# A nanobody against a Halohasta winged-helix protein

The target is a ribonuclease R winged-helix domain-containing protein from Halohasta, and the sequence used may be just one domain of it. The site spans two helices, neighbouring loops and a short piece of strand.

Target sequence: MDCDNETHPTDSPPDETILHLLEEHKALPTDRIAAEIEESIATIRDRLKMMAEVGLIERRETANGDVWLIW

Starting nanobody: QVQLVESGGGLVQPGGSLRLSCAASGFTISRNLSSWVRQAPGEGFEWVSSILSSGTIYDGDSAKGRFTTSRDDAKNTLYLQMSNLQPEDTGVYYCATPITSASGEPEVSWGQGTQVTVSS

Computed backbone of the complex, before any changes:
Amino acid sequence: MDCDNETHPTDSPPDETILHLLEEHKALPTDRIAAEIEESIATIRDRLKMMAEVGLIERRETANGDVWLIW
Amino acid sequence: QVQLVESGGGLVQPGGSLRLSCAASGFTISRNLSSWVRQAPGEGFEWVSSILSSGTIYDGDSAKGRFTTSRDDAKNTLYLQMSNLQPEDTGVYYCATPITSASGEPEVSWGQGTQVTVSS
Repeated sequence: MDCDNETHPTDSPPDETILHLLEEHKALPTDRIAAEIEESIATIRDRLKMMAEVGLIERRETANGDVWLIW
Repeated sequence: QVQLVESGGGLVQPGGSLRLSCAASGFTISRNLSSWVRQAPGEGFEWVSSILSSGTIYDGDSAKGRFTTSRDDAKNTLYLQMSNLQPEDTGVYYCATPITSASGEPEVSWGQGTQVTVSS
């Protein structure tokens, strides 16, 4: 009888979903994360940069764009 | 207007404990992801822990088993309870939180840091 329809703290910023994707896949490029969350690449890139700046995830710059990792 | 202020640092002997505080003003800390990050003298930044708006906590290797991150929403304050401190834990401890700036741009707000010194 438990309700799964609670408001998640990440409803506006998708931090928990991003972290779960990275835990599952180890590393993902920005466009793959944006596609999974159904958000624009620009919006997701901004959020990923901030999550990396506060240390929660790691940014790896490659010739083909950024790849994001969880520790 | 947005401000983070760390406090609670000091000089402690190895094996000792400290509780750091990060008081937030100008925004609601519980609606955001926040991190503790530290910098030892002459070194880069090291991530210590994060707490999501949901309350979920992620610990870095340095925090596991020794440090506990928490948040008091009524006081708009983030805490880091540190125990069994060792000389390697010496450094300046910062809190950092993504925010929307006064101009509407996404950015990360950083506190000024609080010094933790672990020495015999």

Numbering runs sequentially along each chain and follows no antibody scheme. All structures and binding changes come from computational prediction, and none is measured.

At the start, the binder's CDR2 meets target Glu16 and Leu19, while CDR3 lies along target Arg47, Met50, Glu53 and Val54. CDR1 and framework Trp47 cover the hydrophobic stretch from target Val54 to Leu56. Each round mutates the parent sequence, meaning the best design so far.

## Around the target's Val54 and Leu56

Round 1 introduces T97F, and the predicted interaction is essentially undisturbed. Thr97 in CDR3 only grazes target Val54, and phenylalanine finds no lasting contact. Nearby, binder Ser35 loses its hydrogen bond to the Val54 backbone and binder Pro98 gains a backbone bond to target Arg47, with no net benefit. The parent stays.

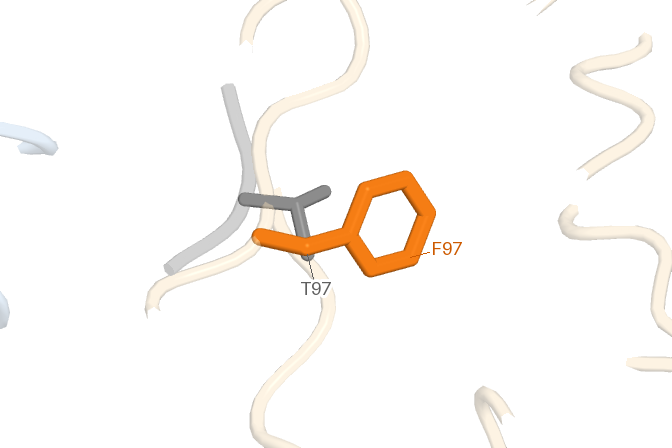
T97F, with no target residue near enough to draw; close-ups show the old side chain in gray, the new one in orange and target residues in blue. These views use one predicted model apiece and draw its polar contacts as dashes; the description keeps to bonds found in a majority of the models.

Round 2 makes two changes in CDR2, S50Y+S54M, and the outcome for predicted binding is a steep decline. In the parent, binder Ser50 sits against target Leu56 and binder Ser54 hydrogen-bonds to target Glu16. The variant cannot be placed reliably. Tyrosine may crowd the interface, and methionine lacks the hydroxyl for that bond, but the two effects cannot be separated.

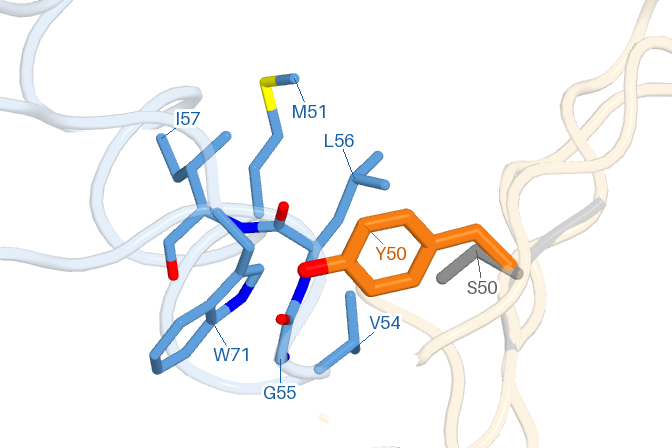
S50Y, laid onto the parent's pose, near target Met51, Val54, Gly55, Leu56, Ile57 and Trp71.

In round 3, the L33V+V108K variant loses much of its predicted affinity. Leu33 in CDR1 covers target Val54 and Leu56, and Val108 in CDR3 touches target Met50, Glu53 and Val54. No trustworthy complex emerges. Shortening one hydrophobic side chain and replacing another with a charged one plausibly weakens this largely nonpolar contact.

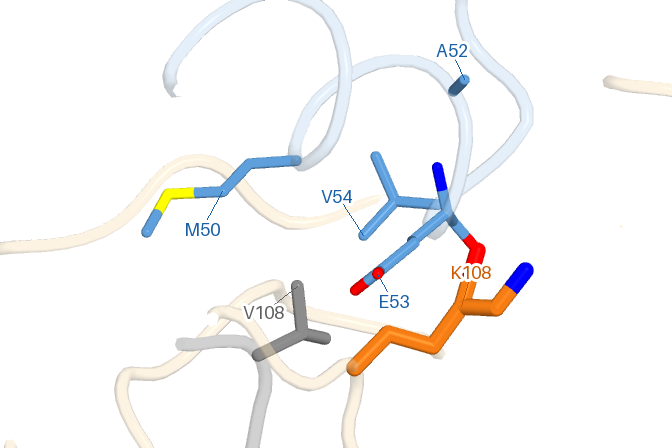
V108K beside target Met50, Ala52, Glu53 and Val54.

## The Glu16 and Arg47 helices

Predicted affinity after N32Y+L52T, in round 4, is improved. Asn32 in CDR1 has no stable partner, whereas tyrosine rests against target Pro13, a favourable pairing of rings. In CDR2, threonine gives up leucine's contact with target Leu19 but hydrogen-bonds to Glu16, and binder Ser54 adds a backbone bond to the same carboxylate. Either mutation could account for the gain, and both are carried forward.

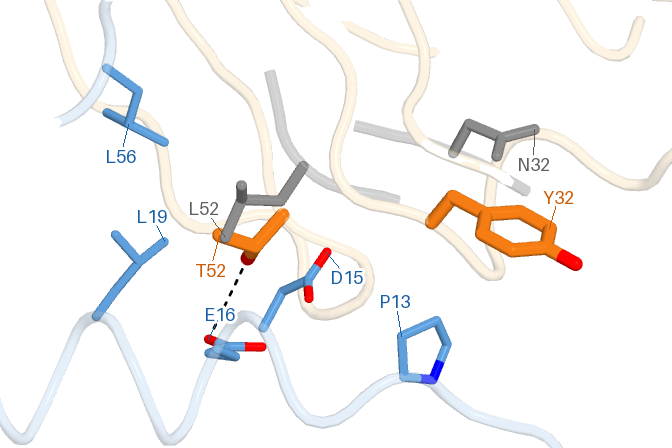
L52T and N32Y with target Pro13, Asp15, Glu16, Leu19 and Leu56.

Round 5 gives the binder T52Y+S54H, which is predicted to underperform the parent badly. Binder Thr52 and Ser54 both hydrogen-bond to target Glu16, and with rings in their place no dependable binding mode is found. The new residues can also donate hydrogen bonds, so size and geometry are the likelier problem.

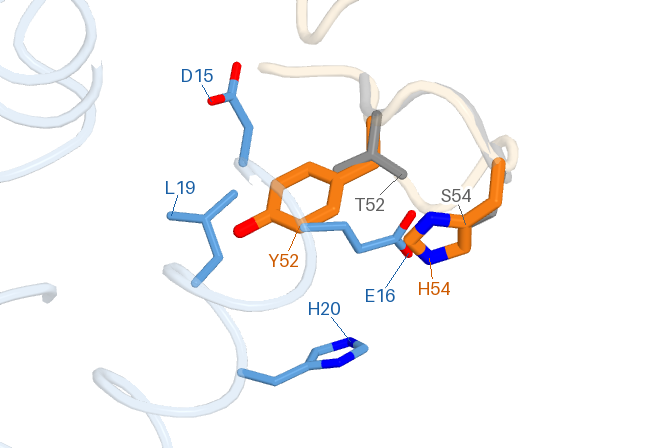
T52Y and S54H, laid onto the parent's pose, near target Asp15, Glu16, Leu19 and His20.

In round 6, the P98L variant's modelled grip is far looser than before. Pro98 in CDR3 touches target Met50 and hydrogen-bonds through its backbone to target Arg47. Leucine reaches both Met50 and Met51 but loses that bond, and binder Tyr32 leaves target Pro13. Proline's rigid ring probably holds the loop in a shape that matters more than extra hydrophobic contact.

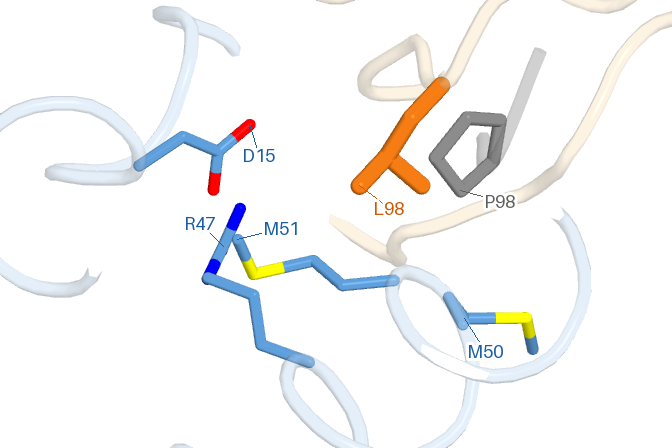
P98L among target Asp15, Arg47, Met50 and Met51.

With T56H+T100D in round 7, the predicted interaction is reinforced. Thr100 in CDR3 has no consistent contact, while aspartate forms a salt bridge with target Arg47. In CDR2, histidine gives up Thr56's hydrogen bond to target Glu16 and only brushes Glu16 and Glu23. Binder Arg31 also gains a backbone bond to target Ser12. The charge pair is an appealing explanation, though it is not tested alone. Both mutations join the parent sequence.

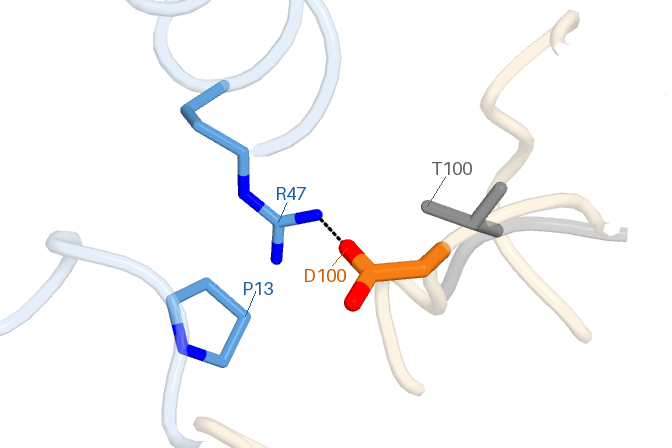
T100D with target Pro13 and Arg47.

## CDR3 and the edges of the site

Round 8 makes one change in CDR3, E107L, and the outcome for computed binding is no real change. Glutamate and leucine alike merely skim target Met50, so this position seems too peripheral for the swap to matter. The mutation is not kept.

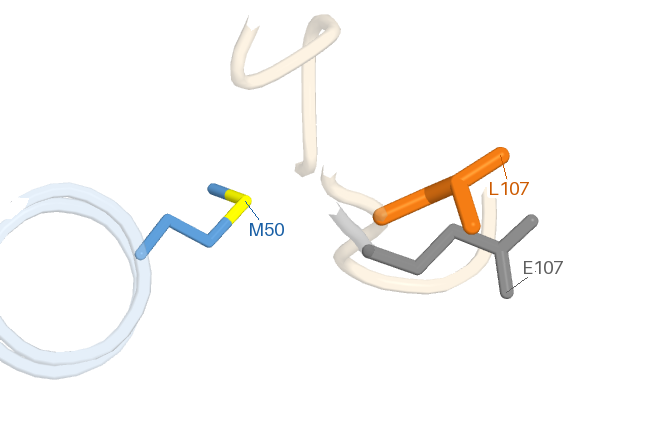
E107L near target Met50.

In round 9, the T52I+P98L variant suffers a large loss of predicted affinity and has no reliable docked structure. Isoleucine lacks the hydroxyl that binder Thr52 offers target Glu16. P98L is already costly alone, however, so this round says little about T52I.

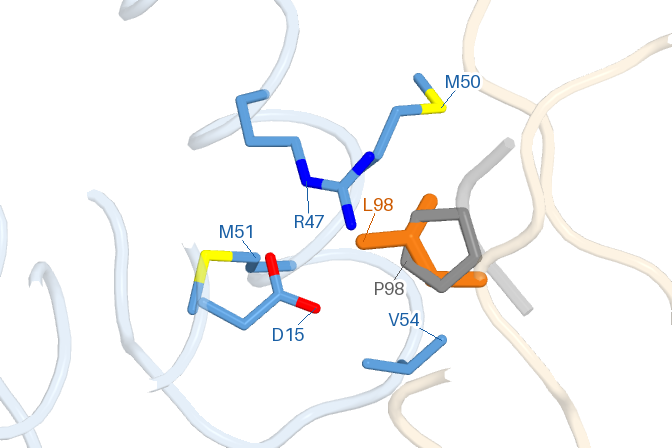
P98L with target Asp15, Arg47, Met50, Met51 and Val54.

Expected affinity after Y32G+P98I, in round 10, is sharply reduced. Glycine removes the binder's ring from target Pro13, and neighbouring binder Arg31 loses its bonds to target Asp11 and Ser12. Isoleucine behaves like leucine at binder position 98, touching target Met50 and Met51 without the backbone bond to Arg47. Both changes may contribute.

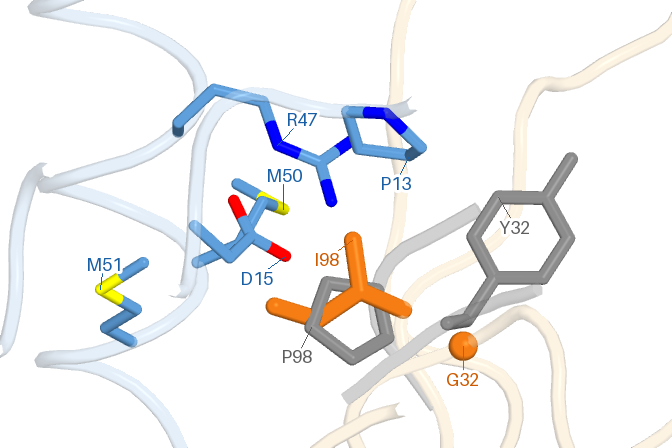
P98I and Y32G with target Pro13, Asp15, Arg47, Met50 and Met51.

Round 11 gives the binder S53R+Y58F in CDR2, and it falls short of the parent in predicted binding. Phenylalanine keeps Tyr58's contacts with target Leu19, Glu23, Leu56 and Ile70, but cannot hydrogen-bond to Glu23. Arginine bonds to target Ser12, which binder Ser53 hardly reaches, yet binder Arg31 loses its own bond there. The missing hydroxyl and this exchange of partners are both possible causes.

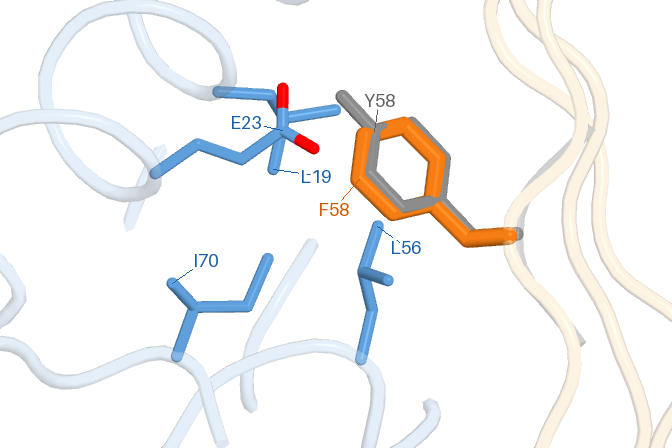
Y58F against target Leu19, Glu23, Leu56 and Ile70.

In round 12, the I99L variant's predicted grip is tighter than before. Ile99 in CDR3 makes only glancing contact with target Arg47 and Met50, whereas Leu99 hydrogen-bonds to Arg47 through its backbone. Binder Asp100 now touches target Pro13, and binder Pro106 leaves target Asp46 and Met50. Leucine has no branch next to the backbone, which may let the loop settle differently. I99L enters the parent sequence.

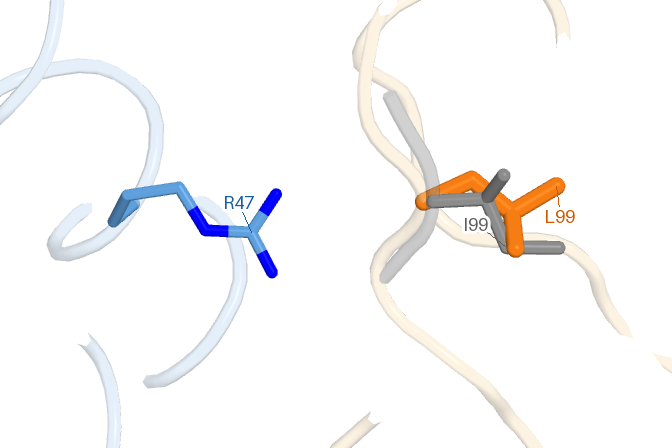
I99L beside target Arg47.

## The polar anchors and the hydrophobic centre

With S54R+E107W in round 13, the predicted interaction is severely undermined. Despite its complementary charge, arginine only leans on target Glu16 and loses both hydrogen bonds made by binder Ser54. Tryptophan remains at the fringe of target Met50, and binder Leu99 loses its bond to target Arg47. Round 8 makes S54R the stronger suspect, though a bulky tryptophan could also disturb CDR3.

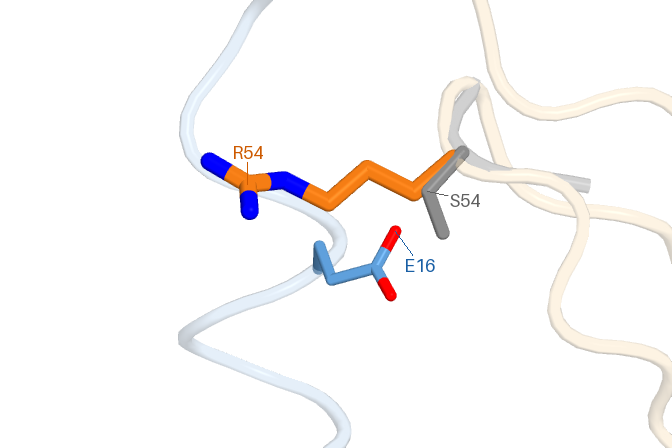
S54R next to target Glu16.

Round 14 changes CDR2 with S50W+T52N, and the outcome for modelled binding is a large decline, with no credible placement on the target. Tryptophan may not fit where binder Ser50 meets target Leu56, echoing tyrosine in round 2. Asparagine is polar but may not reproduce binder Thr52's geometry at target Glu16.

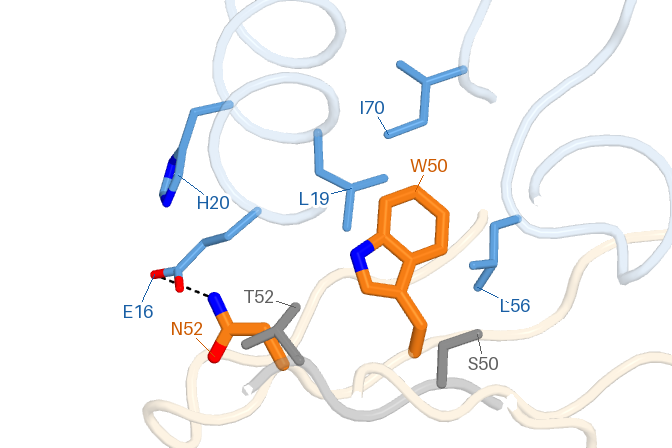
S50W and T52N with target Glu16, Leu19, His20, Leu56 and Ile70.

In round 15, the S35A+L99I variant is predicted to lose a great deal of affinity. Alanine in CDR1 still touches target Val54, as serine does, though binder Trp110 loses its contact there. Restoring binder Ile99 removes that residue's backbone bond to target Arg47, and a salt bridge from binder Asp100 to Arg47 does not compensate. This agrees with round 12, but S35A may add to the loss.

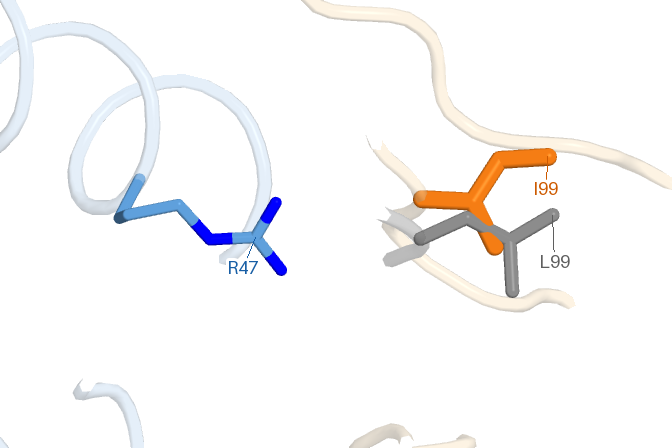
L99I beside target Arg47.

Computed affinity after P98V, in round 16, is greatly reduced. Valine keeps the contact with target Met50, but binder positions 98 and 99 both lose their backbone bonds to target Arg47. Again the binder's Asp100 forms its salt bridge without rescuing the design. Even a side chain close to proline's size seems unable to support the loop.

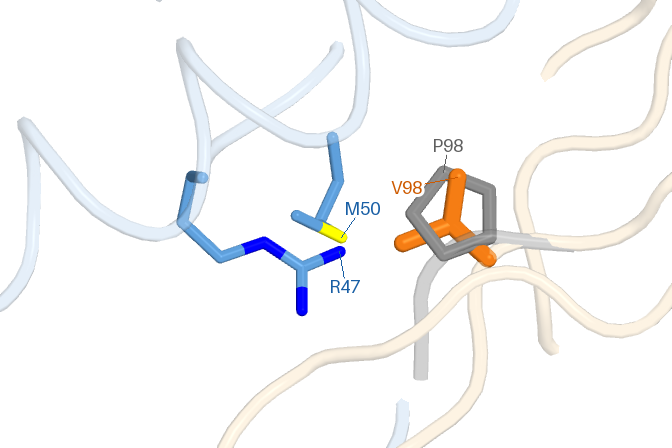
P98V with target Arg47 and Met50.

Round 17 gives the binder A96P, which is predicted to bind less well than the parent. At the base of CDR3, proline makes fuller contact with target Val54 than alanine does, but framework Val37, Trp47 and Trp110 all lose theirs. The ring may shift Val54 out of its shared seat in the binder.

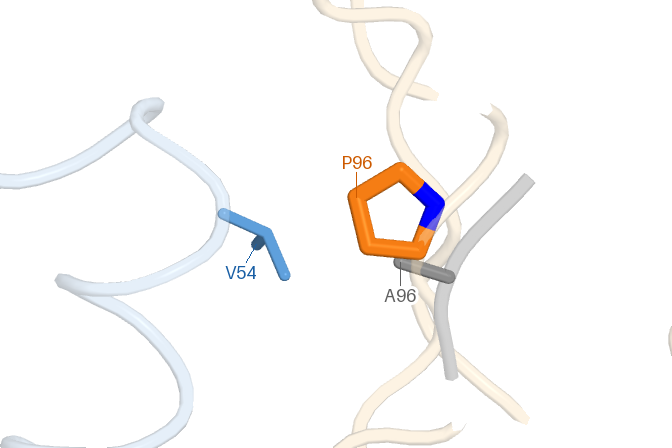
A96P against target Val54.

In round 18, the S53A+V108D variant's expected grip is much looser than before. Binder position 53 stays marginal as alanine. Aspartate at binder position 108 still touches target Met50 but puts a negative charge near target Glu53, and binder Trp110 loses its hydrogen bond to Glu53 and its contact with Val54. Repulsion is a likely cause, although V108D is not tested alone.

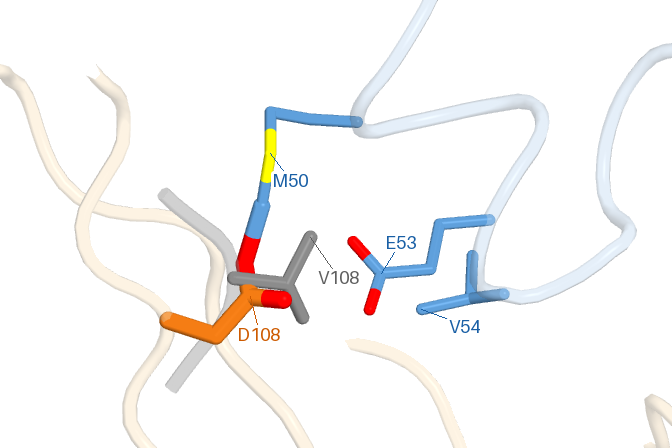
V108D with target Met50, Glu53 and Val54.

## The assembled interface

The best design is the round 12 sequence, carrying N32Y+L52T+T56H+I99L+T100D. Its modelled interface is confident, and it is predicted to bind far better than the starting nanobody.

Final nanobody: QVQLVESGGGLVQPGGSLRLSCAASGFTISRYLSSWVRQAPGEGFEWVSSITSSGHIYDGDSAKGRFTTSRDDAKNTLYLQMSNLQPEDTGVYYCATPLDSASGEPEVSWGQGTQVTVSS

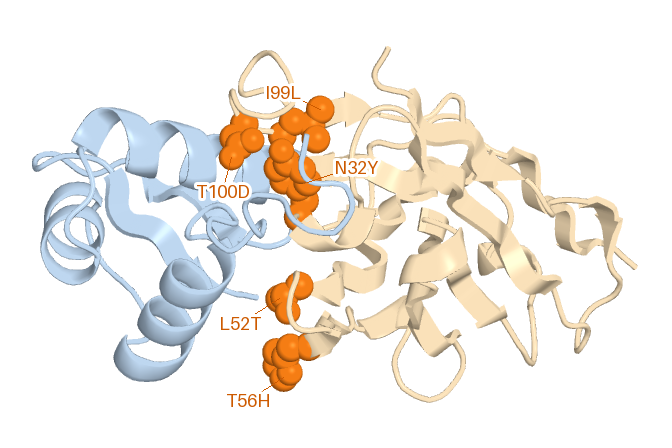
The final complex, with the target in pale blue, the binder in pale orange and side chains that differ from the start as orange spheres.

The predictions favor a hydrophobic centre flanked by well-placed hydrogen bonds. Target Val54 and Leu56 are covered by binder Leu33, Ser35, Val37, Trp47, Ser50 and Trp110. Target Glu16 suits the small hydroxyl side chains of binder Thr52 and Ser54. Binder Tyr58 spans target Leu19, Leu56 and Ile70 while bonding to Glu23, and binder Arg31 and Tyr32 hold the target loop from Asp11 to Pro13.

In CDR3, the predictions favor Pro98 and Leu99, whose backbones engage target Arg47. Binder Asp100 ends up against target Pro13, so its salt bridge appears dispensable. Uncharged Val108 suits target Met50 and Glu53, leaving binder Trp110 to bond with the glutamate.

The clearest changes to avoid, as predicted, are replacing binder Pro98 with a branched hydrophobic residue and putting proline at position 96. Bulky residues at binder positions 50, 52 and 54 and charges at 108 also look unfavourable, though that evidence comes only from paired mutations.